The target was a lipocalin-like domain-containing protein from Flavobacteriales.

Target sequence: MKISATKIKTLQVLLLLTCSLLSLSCDNNQKRTEIKQELLTGSWKDTSPSALHFTLFNDGTARSDNMKTLLYKNWSVKGNQITFTVESIGNGTSSTDKITYIVEKLTDKEMVLRSGESIYKYKKK

Starting nanobody, numbered sequentially along the chain: QVQLQESGGGLVQAGGSLRLSCAAAGRTDNLNSMGWFRQAPGKEREFVGTMNWSSGSTYYADSVKGRFIISRDNAKNTVYLQMNSLKPEDTAVYYCAALVINRALRQMHWYWGQGTQVTVSS

Folding the sequences together gives this model.
């Protein structure tokens, strides 16, 4: 046997990393492909400190319910991600941005969205 | 990351005035807006008013419109809340908020101060 103990440990670490990545990929693929649009539509109360409440409509439009200078206008879903079109209102000017969240949890009553390091939690009204 | 520091809270009689300040420090290069929220005991945190940082335009909740004025000092990255004609229902902890939008990552983040108490006695 000509394989050193160091090479065996390196192969074992690579194998464990690949198995972990495959396991995560398999789990994520099964859950990420099944965002049901019916669960998203309706009115959502933001229970985080930001308190940004909004309503999502079947036709892909949205409404900000309590914020007047940052308006959700549209929404769409691709995979496990929801993208909002967001309008920032200024005097005589406005700007539009697309903001994409990872949907980490979605039930008929709860939703959790991630934006980078930020987590936002919602309950359906 | 943005750090916010409020000051200026206190006790004031109804009809009086008070001015809050909020200084922003840290990574403020993508600042979209700064503003104020408040939370009375047993109630949800509610929007008070905000300023769009690029245009300077302001917007206020109906309950404070005409009484509260948001202004800023760009050199100090500071937003102010001038509160006039105060009512007992204005009693709350007032929070400074900053909204940062990273367009390249399509991410937005809210940052909050620790809050400052405003108490309006009748």
């Amino acid at each position: 046997m000509k394989i050193s103990a160091t090479k065996i440990k390196t192969l074992q670490v690579l194998l464990l990393l690949t198995c972990s990545l495959l396991s995560l990929s398999c789990d994520n693929n099964q859950k990420r492909t099944e965002i049901k649009q019916e669960l998203l539509t309706g009115s959502w109360k933001d229970t985080s400190p930001s308190a940004l409440h909004f309503t999502l409509f079947n036709d892909g439009t949205a409404r900000s319910d309590n914020m007047k200078t940052l308006l959700y206008k549209n929404w769409s879903v691709k995979g496990n991600q929801i993208t909002f079109t967001v309008e920032s209102i200024g005097n005589g000017t406005s700007s539009t941005d697309k903001i994409t969240y990872i949907v980490e949890k979605l039930t008929d009553k709860e939703m959790v969205l991630r934006s980078g390091e930020s987590i936002y939690k919602y309950k359906k009204k | 990351q943005v750090q916010l520091q409020e000051s200026g809270g206190g006790l004031v009689q109804a009809g009086g005035s008070l001015r809050l300040s909020c200084a922003a420090a840290g990574r403020t290069d993508n600042l979209n807006s700064m503003g104020w929220f408040r939370q009375a005991p047993g109630k949800e945190r509610e929007f008070v008013g905000t300023m769009n940082w690029s245009s300077g335009s302001t917007y206020y909740a109906d309950s404070v419109k005409g009484r509260f004025i948001i202004s800023r000092d760009n050199a100090k990255n500071t937003v102010y809340l001038q509160m006039n004609s105060l009512k007992p229902e204005d009693t709350a902890v007032y929070y400074c908020a900053a909204l940062v939008i990273n367009r390249a990552l399509r991410q937005m983040h809210w940052y909050w101060g620790q809050g400052t108490q405003v108490t309006v006695s009748s």

All structures and effects on binding described here came from prediction rather than laboratory measurement.

It seemed that S54A, placed in CDR2 of the starting nanobody, was inconsequential for predicted binding. Neither serine nor alanine made a lasting contact with the target, so the hydroxyl presumably had little to contribute. The starting sequence remained the template, the leading design against which each new variant was compared.

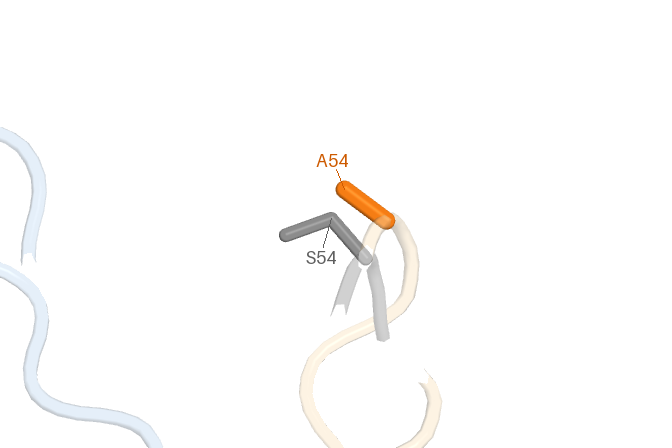
S54A, with no target residue near enough to draw; close-ups show old side chains in gray, new ones in orange and target residues in blue. These views use one predicted model apiece and draw its polar contacts as dashes; the text goes by what most predictions agree on, which may be fewer bonds.

The N52P+S57P+R106G+Y111I variant was predicted to bind far worse and was dropped. In CDR2, P52 settled against target G90, but P57 gave up the serine's packing with G90 and N91. In CDR3, G106 kept the backbone hydrogen bond to target T100 but no longer lay against K98, while position 111 had no stable contact either way. Hydrogen bonds to target S115 and S118 also disappeared. Prolines may have distorted CDR2, although no single mutation could be blamed.

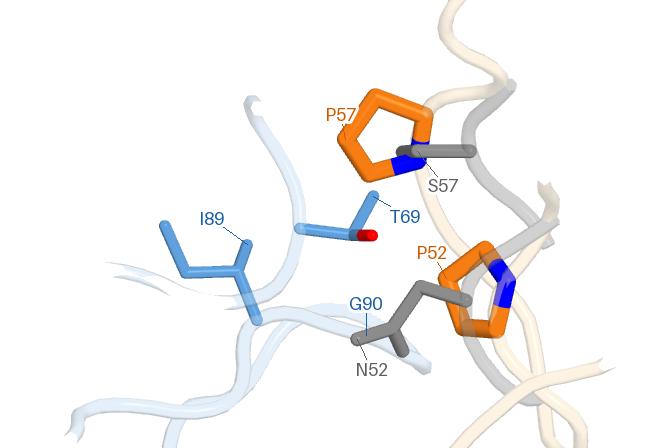
S57P and N52P near target T69, I89 and G90, with the old binder overlaid on the new pose.

The binder was altered by R103M in CDR3, and its modelled grip was thereby loosened. Methionine still rested against D97, on a target strand, but could not form the arginine's salt bridge. The positive charge therefore appeared to matter beyond the packing of a long side chain, and R103 was retained.

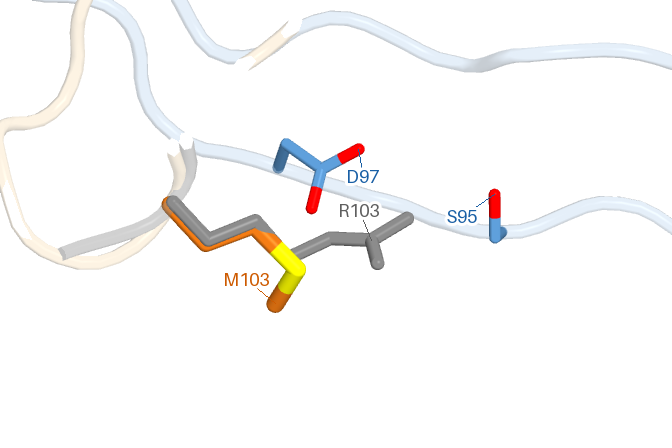
R103M beside target S95 and D97.

The computed outcome of Y59W+R106P+M108D+H109R was a greatly destabilized complex, and the variant was discarded. It could not be placed reliably on the target, so its contacts were unknown. In the template, Y59 had lain against target K68 and T69, R106 had paired with the T100 backbone, M108 had nestled among L70, Y72 and I99, and H109 had bonded to S118. A charge in that hydrophobic patch and a proline in the paired backbone were both plausible liabilities.

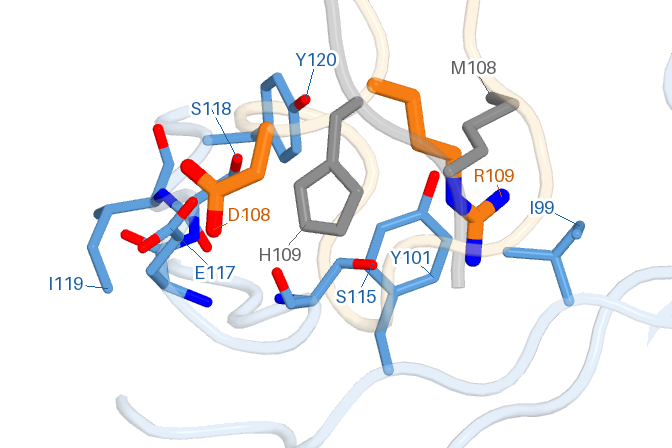
M108D and H109R overlaid on the template's pose, near target I99, Y101, S115, S118 and Y120.

Placed in CDR2, S55G appeared to make no real difference to predicted binding and was not adopted. Serine had only grazed target T93, and glycine only grazed N91 in the same loop. Binder N52 gained packing with target I89 and G90, while contacts with M67 and S115 lapsed elsewhere. The serine side chain seemed to have been doing little.

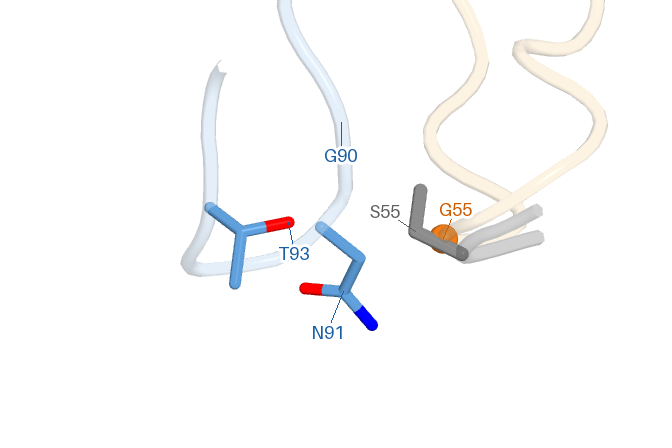
S55G beside target G90, N91 and T93.

The S57Y+L99F+R103L+R106A variant was dropped, with far weaker predicted binding. No dependable pose emerged. The mutations put aromatic rings where smaller side chains had met target G90, N91 and L70, removed the charge paired with D97, and shortened the side chain lying along K98. Given the earlier R103M result, the missing salt bridge probably contributed, but its share could not be separated.

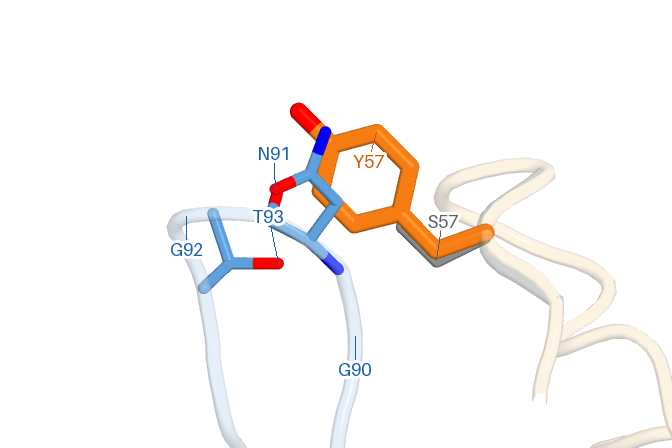
S57Y overlaid on the template's pose, near target G90, N91, G92 and T93.

The binder was next altered by S55D, which tightened its predicted grip. Where serine had merely brushed target T93, aspartate formed a hydrogen bond with the backbone of N91. A carboxylate is a good acceptor for exposed backbone amides in a loop, and this bond apparently outweighed the packing lost with target M67, G90 and S115. The variant became the template.

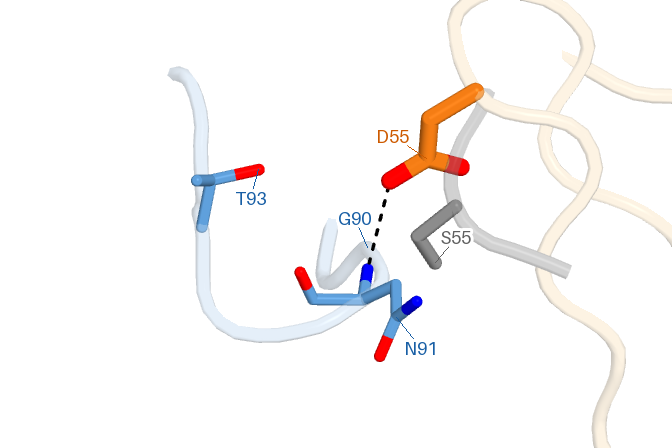
S55D beside target G90, N91 and T93.

The outcome of H109N, in CDR3, was a more stable modelled complex. Asparagine preserved the hydrogen bond to target S118 but lost the histidine's packing against S115. A compact amide can serve the same polar role as an imidazole, yet the contacts did not account for the gain. The mutation was carried forward alongside D55.

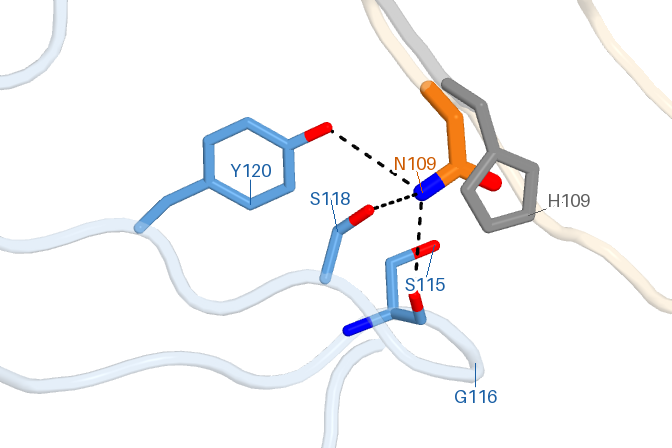
H109N among target S115, G116, S118 and Y120.

It seemed that S57Q was unfavorable to predicted binding, and it was rejected. In this template, binder S57 both touched target N91 and hydrogen-bonded to its backbone, whereas glutamine kept only the packing. Its longer side chain probably carried the polar group past a partner that the short serine could reach.

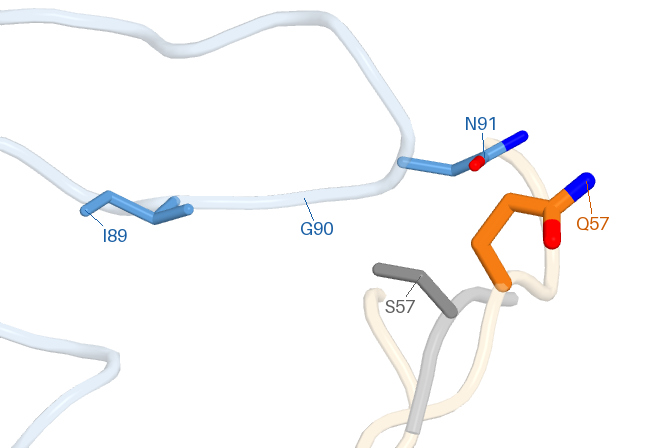
S57Q beside target I89, G90 and N91.

The S33F+R106E+N109H+W110F variant was predicted to bind better and became the template. In CDR1, F33 reached target T69 and S88, where serine had made no regular contact. E106 kept the packing with target K98 and the backbone pairing with T100, and added another hydrogen bond to T100. The restored H109 again lay against target S115 while bonding to S118. F110 preserved the packing with target S50 and L52 but lost the backbone hydrogen bond to Y120. Elsewhere, binder I101 gained contact with target I99, and binder M108 lost its bond to S115. This comparison alone could not apportion the credit.

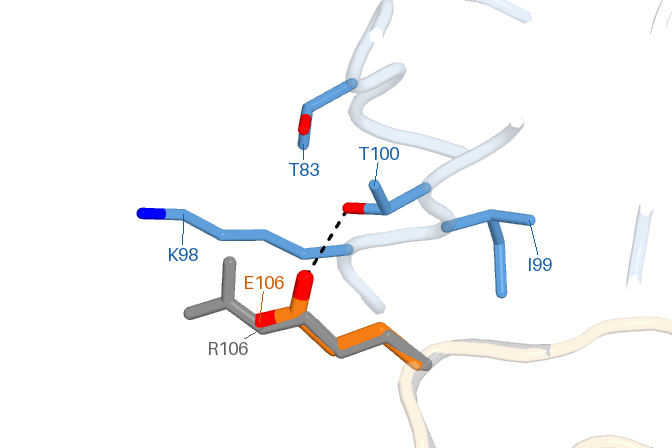
R106E among target T83, K98, I99 and T100.

The binder was altered by L99E in CDR3, and its computed hold was greatly weakened. Leucine had rested against target L70, whereas the glutamate variant yielded no trustworthy pose. Pressing a carboxylate against a hydrocarbon side chain would strip it of water without offering a partner, a likely reason for the loss. L99 was kept.

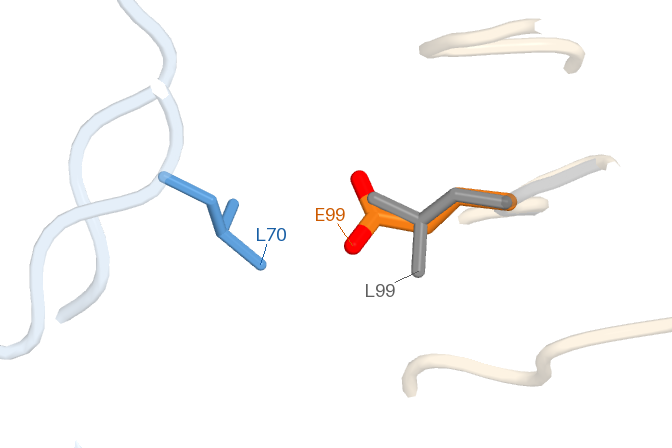
L99E overlaid on the template's pose beside target L70.

The predicted outcome of N52D, in CDR2, was a much less stable complex, so the template stood. Asparagine had hydrogen-bonded to the backbone of target I89 and lain against G90; aspartate lost the bond and scarcely reached G90. Although similar in shape, aspartate cannot donate a hydrogen bond to a backbone carbonyl, and its charge may also have been unwelcome near binder D55. Some contacts formed elsewhere, but the CDR1 bond to target S88 was lost.

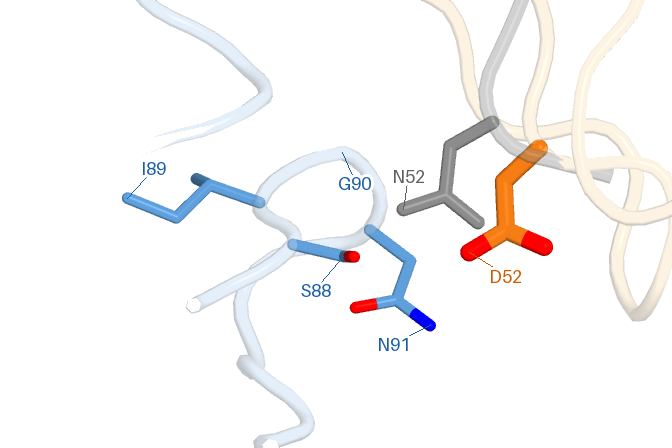
N52D beside target S88, I89, G90 and N91.

Returning to arginine through E106R appeared unfavorable to modelled binding. Arginine maintained the backbone pairing with target T100 and lay more broadly across K98, I99 and T100, but the additional hydrogen bond to T100 vanished and some CDR1 contacts lapsed. This single reversal supported a contribution from glutamate, which was retained. It probably suited the site by accepting a bond from the threonine and complementing the positive charge of target K98.

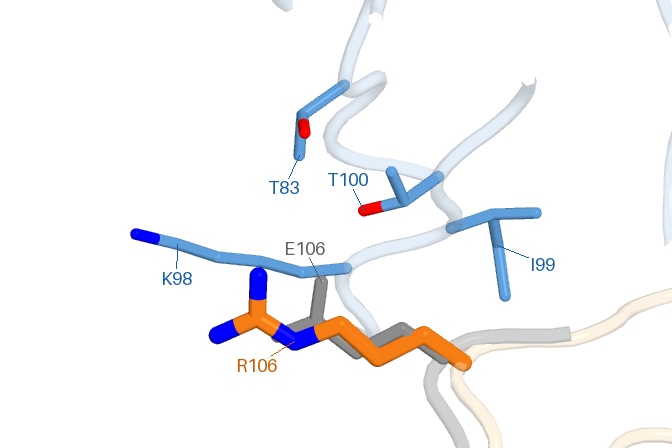
E106R among target T83, K98, I99 and T100.

The N32Y variant brought neither gain nor loss in predicted binding and was not adopted. In CDR1, tyrosine exchanged the asparagine's hydrogen bond to target S88 for packing with L70 and S88 and a bond to D97. Other contacts shifted too, with binder L99 leaving target L70 and binder D55 losing its bond to T93. The gains and losses may simply have cancelled.

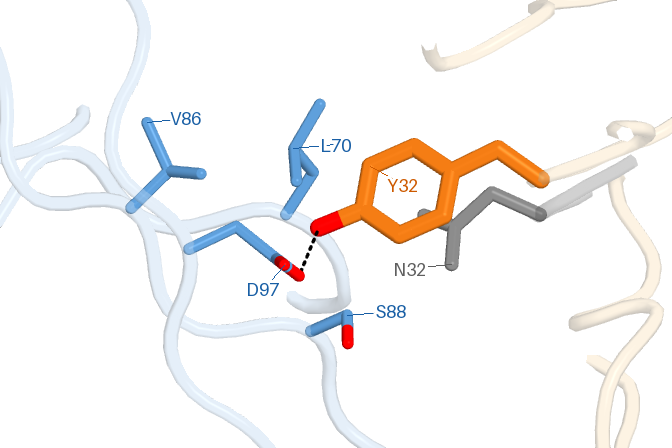
N32Y among target L70, V86, S88 and D97.

The binder was altered by N32Y+L99M+I101Y+Q107H, and its predicted grip was loosened severely. Y32 bonded to target S88 and D97, but M99 only skimmed L70. Binder Y101 stayed against target D97 and bonded to the K98 backbone while losing the isoleucine's contact with I99. Position 107 remained marginal, and binder N52 lost its hold on target I89 and G90. Because N32Y alone had been neutral, the CDR3 mutations or their combination with it were probably responsible. New hydrogen bonds evidently did not compensate, and the variant was discarded.

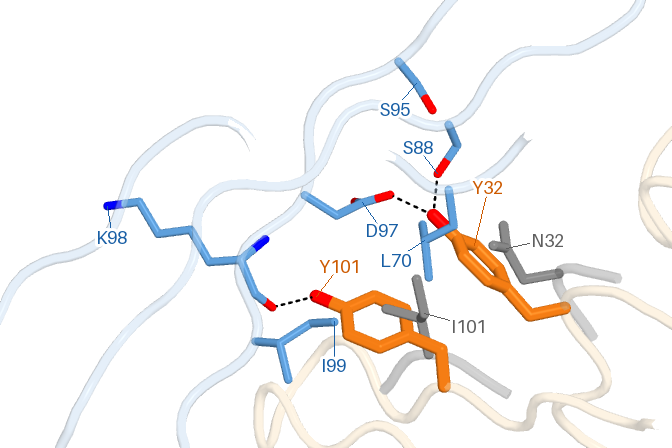
I101Y and N32Y near target L70, S88, D97, K98 and I99.

The outcome of R103M, now tested in the current template, was a large predicted destabilization. The salt bridge to target D97 was again lost, and this time methionine hardly touched that residue. Binder framework contacts with target P49 and S50 also disappeared. Weaker predictions in both backgrounds suggested that the charge pair helped anchor CDR3, and arginine stayed.

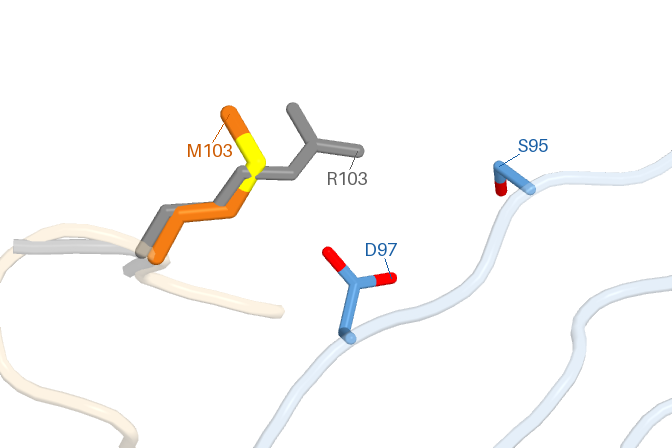
R103M in the later template, beside target S95 and D97.

It seemed that D55A was strongly unfavorable to computed binding, and it was rejected. In this template, aspartate lay against target G90 and hydrogen-bonded to both T93 and the N91 backbone; alanine managed only a glancing contact with T93. Together with the earlier equivalence of serine and glycine, this pointed to the carboxylate, rather than small size, as the useful feature.

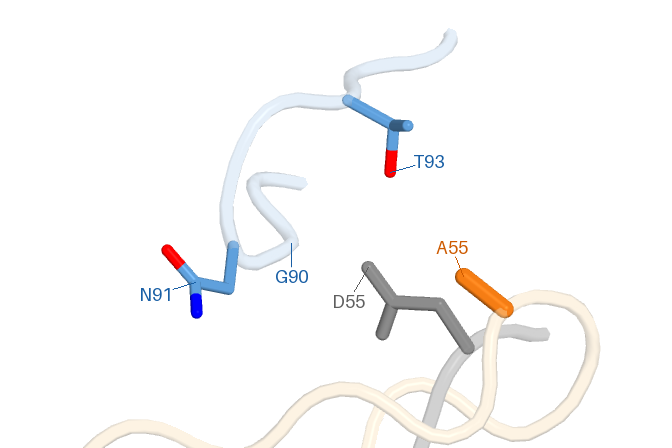
D55A beside target G90, N91 and T93.

The F110L variant was predicted to bind far worse and was dropped. Phenylalanine had rested against target S50 and L52. Leucine kept the L52 contact and made a backbone hydrogen bond to S50, but the binder shifted on the target, and its F33 lost contact with T69 and S88. Since both tryptophan and phenylalanine had been accommodated here, a broad aromatic face probably helped seat the binder.

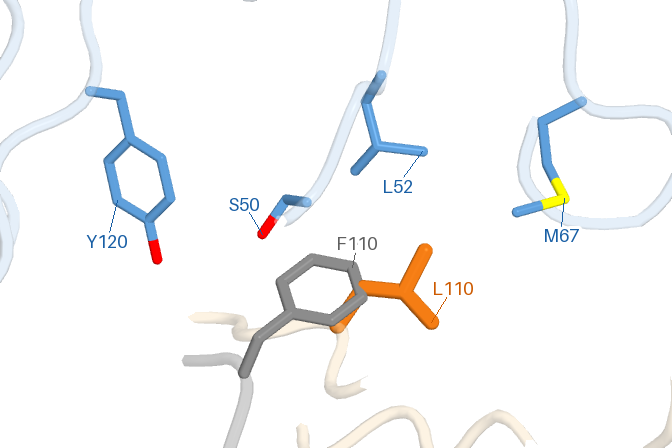
F110L among target S50, L52, M67 and Y120.

The best design overall was therefore the template established by S33F+R106E+N109H+W110F, which differed from the start by S33F+S55D+R106E+W110F. It was predicted to bind far better than the starting nanobody, with a confidently modelled interface.

Final sequence: QVQLQESGGGLVQAGGSLRLSCAAAGRTDNLNFMGWFRQAPGKEREFVGTMNWSDGSTYYADSVKGRFIISRDNAKNTVYLQMNSLKPEDTAVYYCAALVINRALEQMHFYWGQGTQVTVSS

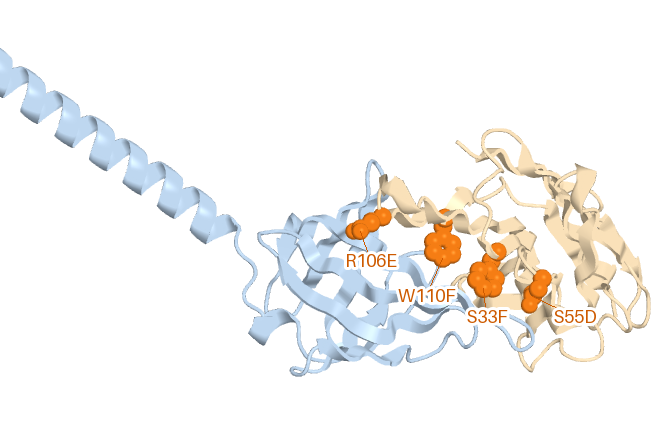
The final complex, with the target in pale blue, the binder in pale orange and side chains that differ from the start as orange spheres.

Taken together, the predictions favored a binder whose CDR3 matched the charges along the target strand from D97 to T100, with arginine at 103 facing D97 and glutamate at 106 beside K98 and T100. They also favored short polar CDR2 side chains along the target segment from I89 to T93: asparagine at 52, aspartate at 55 and serine at 57, each bonding to the target backbone. Nonpolar packing was best supported for leucine at binder position 99 against target L70 and an aromatic ring at 110 against S50 and L52. Binder F33, I101 and M108 supplied further packing, although none was tested alone. Position 109 reached target S118 with either histidine or asparagine, while 32 tolerated tyrosine and 54 tolerated alanine.

The predictions disfavored acids at binder positions 52 and 99, removal of the charge at 55 or 103, lengthening 57 to glutamine, and replacing the ring at 110 with leucine. Additional contacts did not by themselves improve predicted binding, particularly when they came at the expense of these anchors.